# Nanobody design against an ArfGap-domain-containing protein from Agaricomycetes

Target: MALNKITIERNQKILLDLVAQPGNDVCADCKVKNPRWASHSLGIFICVSCASVHRKIGTHVTKVKSLTMDSWTKEQTENMKNNGNIKSNLFYNPNETRHPPPP

Starting nanobody, numbered sequentially: QVQLVESGGGLVQAGGSLRLSCAASGRTSGILLLGWFRQAPGKEREFVAVVLRFRGLADYAHSVKGRFTISRDNAKNTVYLQMNSLKPEDTAVYYCAVDAPVGPDELEEYWGQGTQVTVSS

Structure prediction before any mutation:
């Protein structure tokens, strides 16, 4: 119990330090400043509005948590540490314009 | 306010294809999620497909996976539904919908008027 609480508080500190870094300090999707949520499956920091639409898509696509209101595991925290918005956006094209050919 | 206009519906034989388009206008800069729903006569409206505006991650109803593809062109504020291998069961009015924030922690849902798709056997 005490070890779990210490781990949760340590992980939150790590995440709050990460989100303050350049690139992570704006929402990976819509670019609003000061995101307080993240997708730990995609390795991105996102704002509350983008987190809401990620939740609508579902956990088989993206798994979101609040940086401050949810408990983070070591594995989830390490994934954020190893990725972040800049690196993760190189693998995802946030401005992708794929569409069918004109009729 | 966001206005949505669907197009591309029509009559097609089973096994055929159609591409639906939905053009968004008005205050489109806040759109975060775009999707397609459908309603057959006597049935409730059902989810078909959804895509994140800024990431391109998509999801589909089980009944259309592998046959339908959602996509979007953010420069044109347009979402598409490519419908292949159409079945009579796909006959419905197809609706475009989008979510946009109207404040912190609040999303507003906007809907088009629909376009008819009829698949003959």
């Amino acid at each position: 119990m005490a070890l779990n609480k210490i781990t949760i508080e340590r992980n939150q500190k790590i995440l709050l330090d990460l989100v303050a870094q350049p690139g992570n300090d704006v929402c990976a999707d819509c670019k609003v400043k000061n995101p307080r949520w993240a997708s730990h499956s995609l390795g991105i920091f996102i704002c509350v509005s983008c987190a809401s639409v990620h939740r609508k898509i579902g956990t088989h696509v993206t798994k979101v948590k609040s940086l401050t209101m949810d408990s983070w595991t070591k594995e989830q925290t390490e994934n954020m540490k190893n990725n972040g918005n800049i690196k993760s956006n190189l693998f995802y094209n946030p401005n992708e314009t794929r569409h069918p050919p004109p009729p | 306010q966001v206005q949505l206009v669907e197009s591309g519906g029509g009559l097609v034989q089973a096994g055929g294809s159609l591409r639906l388009s939905c053009a968004a206008s008005g205050r489109t800069s806040g759109i975060l999620l775009l999707g397609w729903f459908r309603q057959a006569p006597g049935k409730e409206r059902e989810f078909v497909a959804v895509v994140l505006r800024f990431r391109g991650l998509a999801d589909y109803a089980h009944s259309v996976k592998g046959r339908f593809t959602i996509s979007r062109d953010n420069a044109k504020n347009t979402v598409y539904l490519q419908m292949n291998s159409l079945k009579p069961e796909d006959t419905a009015v197809y609706y475009c919908a989008v979510d946009a924030p109207v404040g912190p922690d609040e999303l507003e849902e906007y809907w088009g008027q629909g376009t008819q798709v009829t698949v003959s056997s």

All structures and binding effects here are computed, and none is measured.

## The charged contacts and their neighbors

Problem. Binder D99, in CDR3, forms a salt bridge with target K56. Does D99T make a better or worse predicted binder?

Solution. Far worse, with no reliable placement on the target. Threonine probably cannot replace the charge pairing, so the starting nanobody remains the reference, the best design so far.

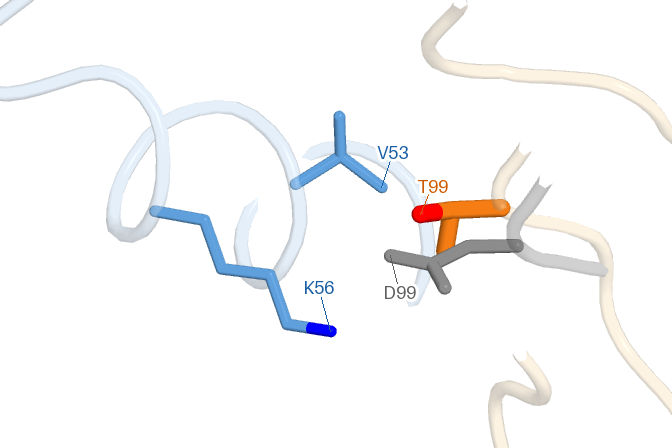
D99T near target V53 and K56, with the old side chain gray, the new orange and target residues blue. The close-ups each come from a single predicted structure, whose polar contacts are dashed; a bond that most other predictions lack is treated as absent in the text.

Problem. Binder L32 touches target S49, C50 and V53, D59 hydrogen-bonds to target H60, and G56 has no regular partner. What does L32S/G56P/D59R do to the complex's predicted strength?

Solution. It weakens it greatly, leaving the pose uncertain. Lost hydrophobic contact at 32 or charge reversal at 59 could be responsible.

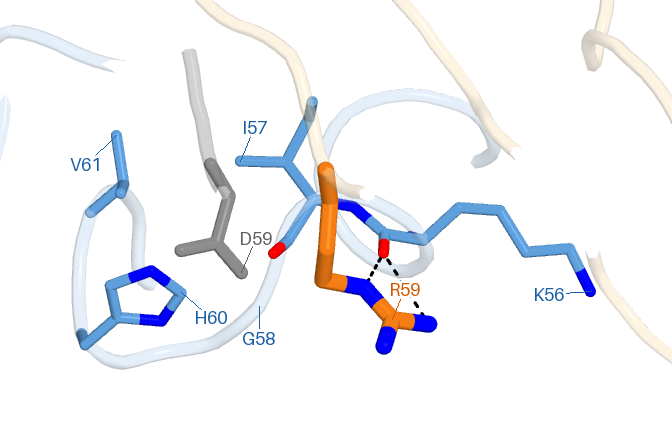
D59R near target I57, H60 and V61.

Problem. Binder D105 rests against target V48, while L32 and D99 sit as before. Is L32M/D99F/D105E predicted to be stickier?

Solution. No, much less sticky, with no dependable pose. Losing the K56 salt bridge again is a plausible cause, though three residues change.

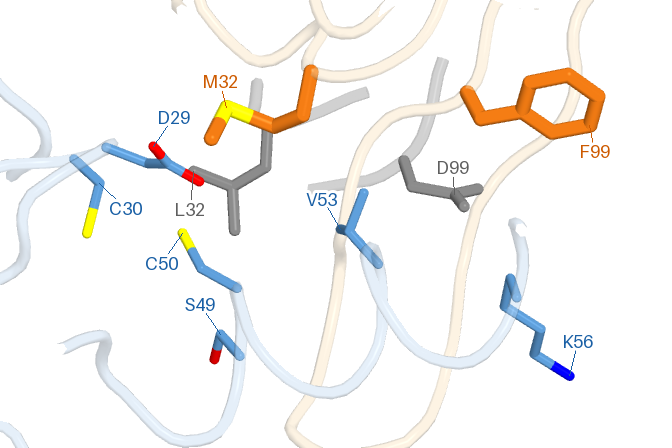
L32M and D99F near target S49, C50, V53 and K56.

Problem. Binder R55, in CDR2, forms a salt bridge with target D29, lies against I44 and hydrogen-bonds to N89. How does R55V fare against the reference?

Solution. It is predicted to fare far worse, without a settled pose. Valine presumably lacks the necessary reach and charge.

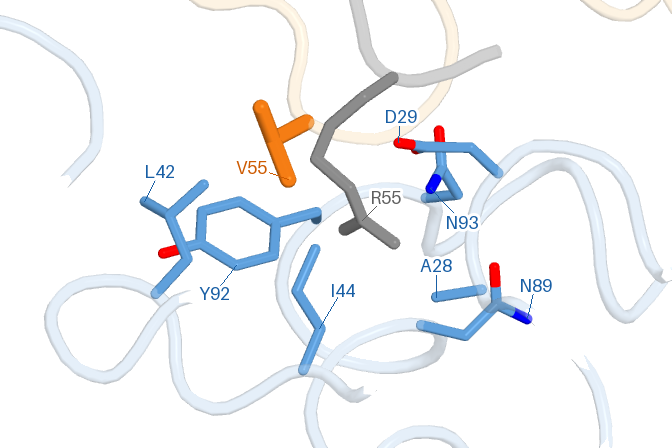
R55V near target D29, I44 and N89.

Problem. What is the predicted effect on binding of R55Y, at that same position?

Solution. Strongly negative, and placement is again uncertain. Tyrosine offers size and a hydroxyl, so arginine's positive charge seems to be what matters.

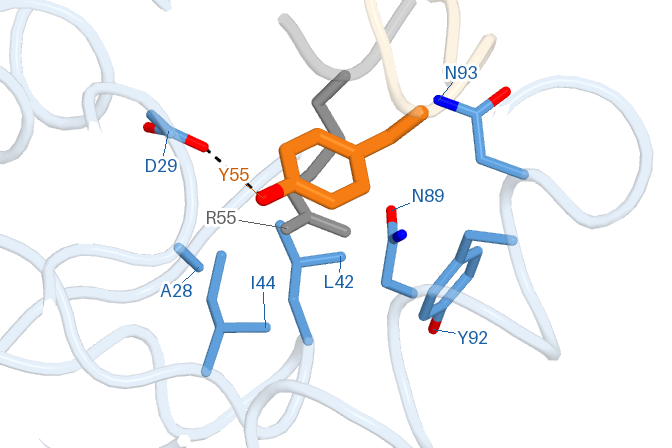
R55Y near target D29, I44 and N89.

Problem. Binder G30, in CDR1, has no lasting contact, D59 meets target H60, and D105 meets V48. Is G30S/D59T/D105E a better or worse predicted binder?

Solution. Better, and it becomes the reference. T59 keeps the H60 hydrogen bond and adds contact with target I57, perhaps through its methyl group. S30 stays free and E105 still meets V48, but no mutation's share is isolated.

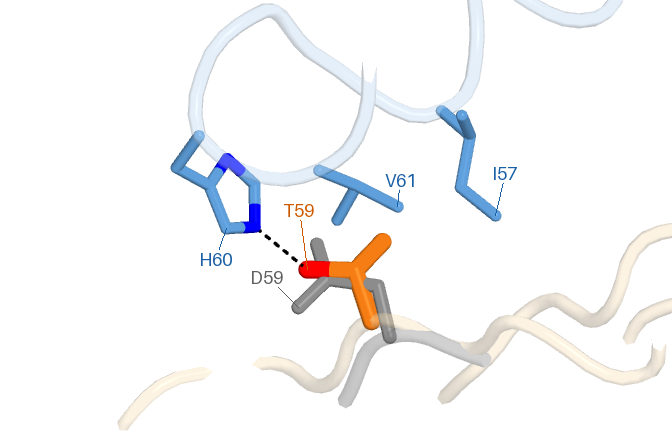
D59T near target I57, H60 and V61.

## CDR2 and CDR3 around the target helix

Problem. Binder F54 lies against target D29 and C30, with a backbone hydrogen bond to N93, while G103 grazes target S49. What does F54V/G103Q do to predicted strength?

Solution. Nothing notable, so the reference stands. V54 keeps only D29, and Q103 finds no partner. New contacts, from binder L33 to target I57 and binder P104's backbone to S49, may compensate.

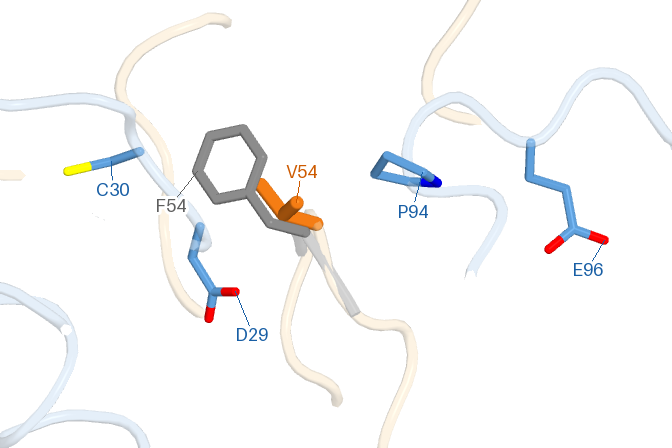
F54V near target D29 and C30.

Problem. Binder R53 has no regular partner, F54 covers target D29 and C30, and A58 brushes target I57 and V61. Is R53T/F54D/A58G predicted to be stickier?

Solution. No, far less sticky, with no trustworthy pose. Aspartate at 54 may repel target D29, and glycine may loosen the loop.

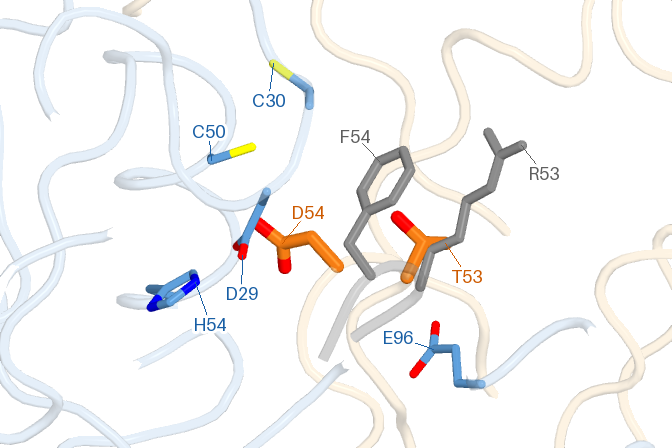
F54D and R53T near target D29 and C30, overlaid on the reference pose.

Problem. Binder P101, in CDR3, only skims target S49. How does P101A compare with the reference?

Solution. It fares better in the prediction and is carried forward. A101 still skims S49, binder L33 gains target I57, and F54 loses its N93 bond. These contacts do not clearly explain the gain; removing proline may let CDR3 settle more comfortably.

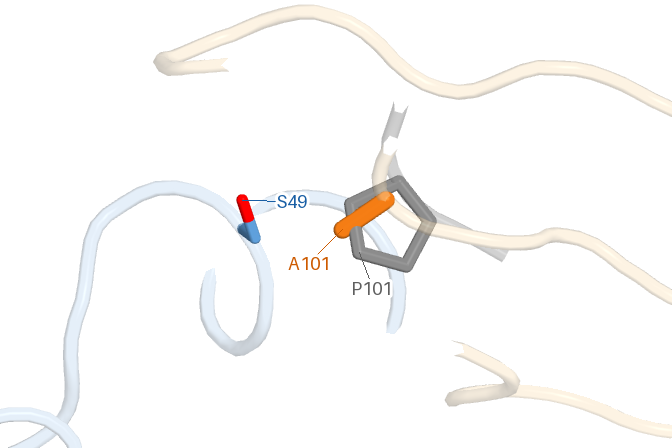
P101A near target S49.

Problem. Binder G56 has no lasting contact, and A58 brushes target I57 and V61. What is the predicted effect of G56P/A58T?

Solution. Positive, giving a new reference. Neither residue gains contacts, and binder L33 loses target I57, so the benefit may come from a stiffer CDR2. G56P is evidently tolerable here, shifting suspicion for the earlier loss toward L32S or D59R.

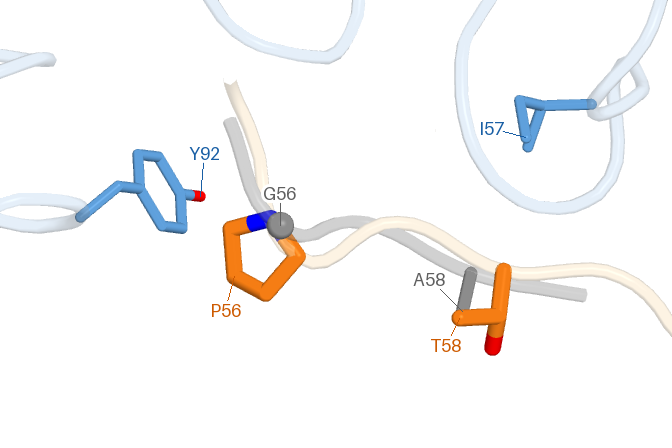
A58T and G56P near target I57 and Y92.

Problem. Binder P56 and A101 now have no consistent partners, and E105 touches target V48. Does P56G/A101P/E105D make a better or worse predicted binder?

Solution. Far worse, and it is discarded. G56 grazes target Y92, P101 grazes S49, and D105 keeps V48. Such small contact changes suggest that loop shape is the cause.

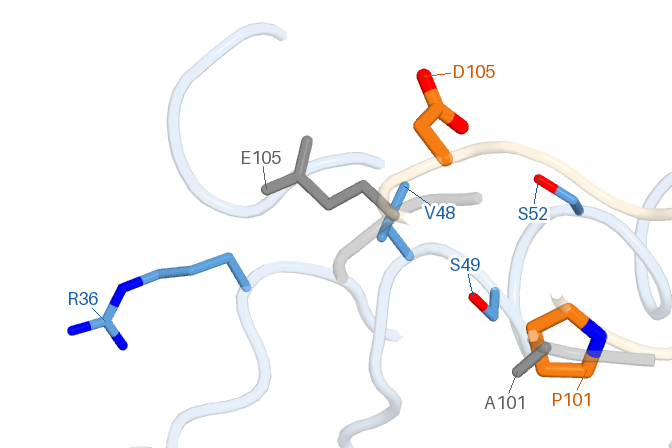
E105D and A101P near target V48 and S49.

Problem. Binder V51 lightly touches target I57, E106 skims S49, and L107 skims S49, S52 and V53. What does V51P/E106R/L107F do to predicted strength?

Solution. It weakens it sharply, and no clear pose emerges. Proline may disrupt the strand entering CDR2, though the reversed charge or larger ring could also interfere.

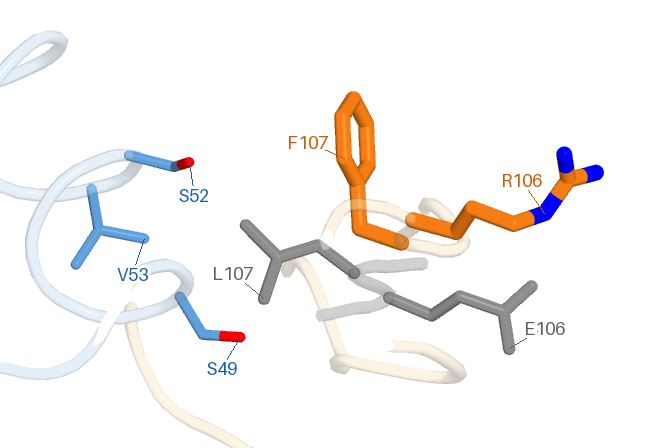
L107F and E106R near target S49, S52 and V53, overlaid on the reference pose.

Problem. Binder E105 rests against target V48. Is E105D alone predicted to be stickier?

Solution. No, about unchanged, and E105 stays. Aspartate also reaches V48. This suggests that positions 56 and 101 account for the loss with P56G/A101P/E105D.

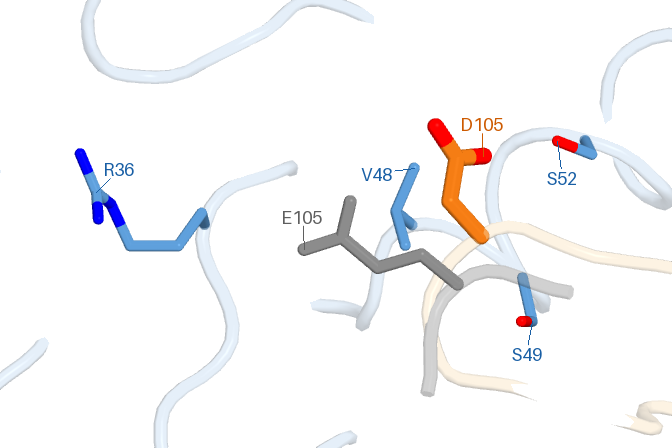
E105D near target V48 and S49.

## The hydrophobic patch and the acidic CDR3 residues

Problem. Binder L57 touches target V61, T59 touches target I57, and D99 pairs with K56. How does L57I/T59D/D99N fare against the reference?

Solution. Far worse, by prediction. Isoleucine reaches target L42, I57 and V61, D59 hydrogen-bonds to H60, and binder L33, V50 and L107 gain contacts. However, N99 touches K56 without a salt bridge, a loss that may outweigh the added packing.

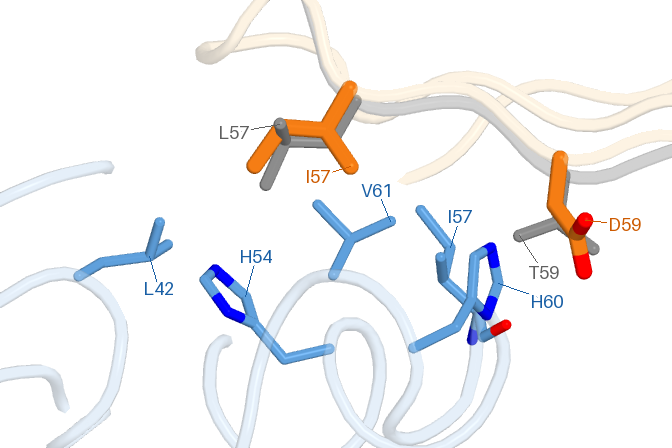
L57I and T59D near target L42, I57, H60 and V61.

Problem. Binder L33 lies against target V53 and K56, R55 engages D29, I44 and N89, and L57 meets V61. What is the predicted effect of L33V/R55H/L57F?

Solution. Strongly negative, and the nanobody docks differently. V33 moves to target S49, H55 to C30, and F57 to D29, C50, V53 and P100. Losing the arginine anchor may contribute to the shift.

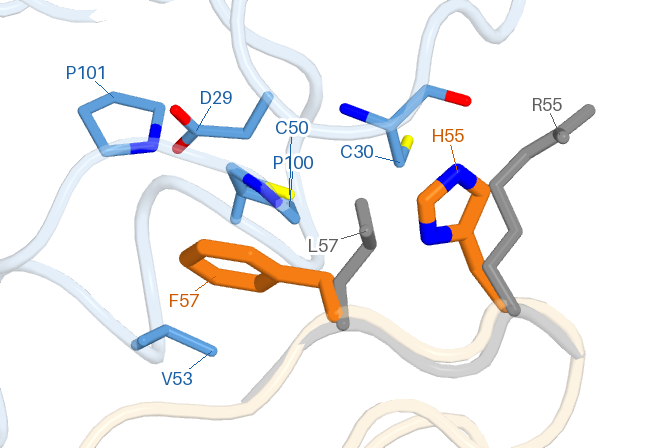
L57F and R55H near target D29, C30, C50 and V53, with the reference overlaid on this design's pose.

Problem. Binder L57 contacts target V61. Does L57V alone make a better or worse predicted binder?

Solution. Worse, so leucine stays. Valine touches target I57 and V61, and binder P104 gains a backbone hydrogen bond to S49. The contacts do not explain the loss; leucine's shape may simply fit better.

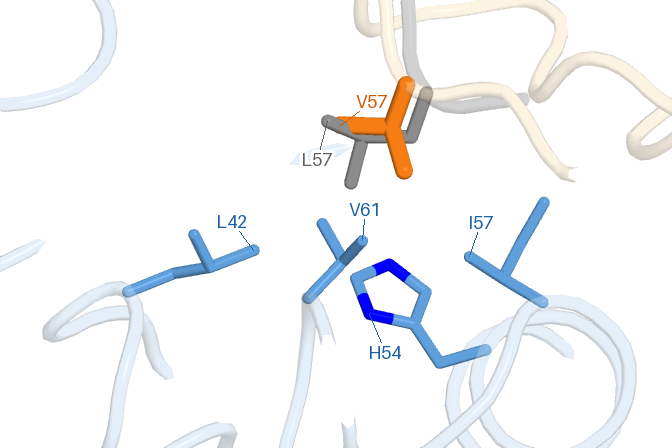
L57V near target L42, I57 and V61.

Problem. Binder E105 touches target V48, while E109 now has no regular partner. What does E105D/E109D do to predicted strength?

Solution. Nothing notable, and the reference is kept. D105 retains V48, D109 stays free, and binder R55 loses packing against target D29 but keeps the salt bridge. Side-chain length seems unimportant at 105 and 109.

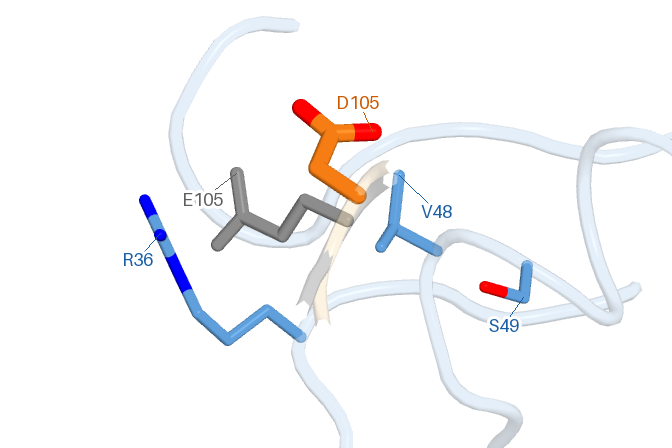
E105D near target R36, V48 and S49.

## What the target wants

The best design carries G30S/G56P/A58T/D59T/P101A/D105E. It is predicted to bind far better than the start, with a confidently modelled interface.

Its sequence: QVQLVESGGGLVQAGGSLRLSCAASGRTSSILLLGWFRQAPGKEREFVAVVLRFRPLTTYAHSVKGRFTISRDNAKNTVYLQMNSLKPEDTAVYYCAVDAAVGPEELEEYWGQGTQVTVSS

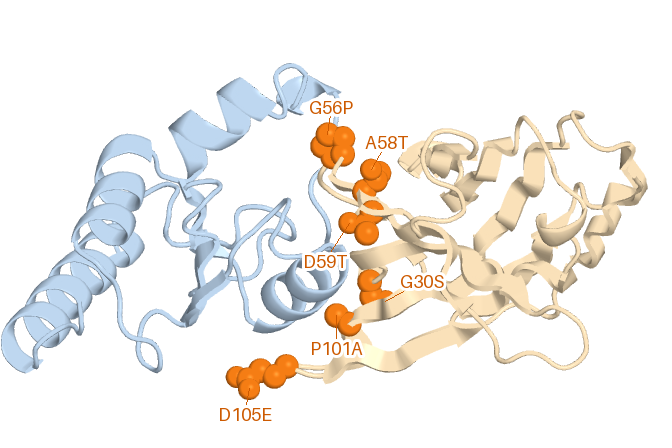
The final complex, with the target pale blue, the binder pale orange and mutated side chains as orange spheres.

The predictions favor two charged anchors on the binder: arginine at 55 for target D29, and aspartate at 99 for target K56. Every design that replaces either is predicted to bind far worse.

Between them, the modelled interface is largely hydrophobic. Binder L32, L33 and L52 cover the target helix around V53, F54 lies over D29 and C30, and L57 meets V61, where leucine is preferred to valine. Threonine at 59 appears to suit target I57, and either acidic residue serves at 105.

Loop shape also seems to count: the predictions favor alanine over proline at 101, and P56 together with T58. They argue against neutralizing the anchors and, less certainly because other mutations accompany them, against serine at 32, proline at 51, an acid at 54 or arginine at 59.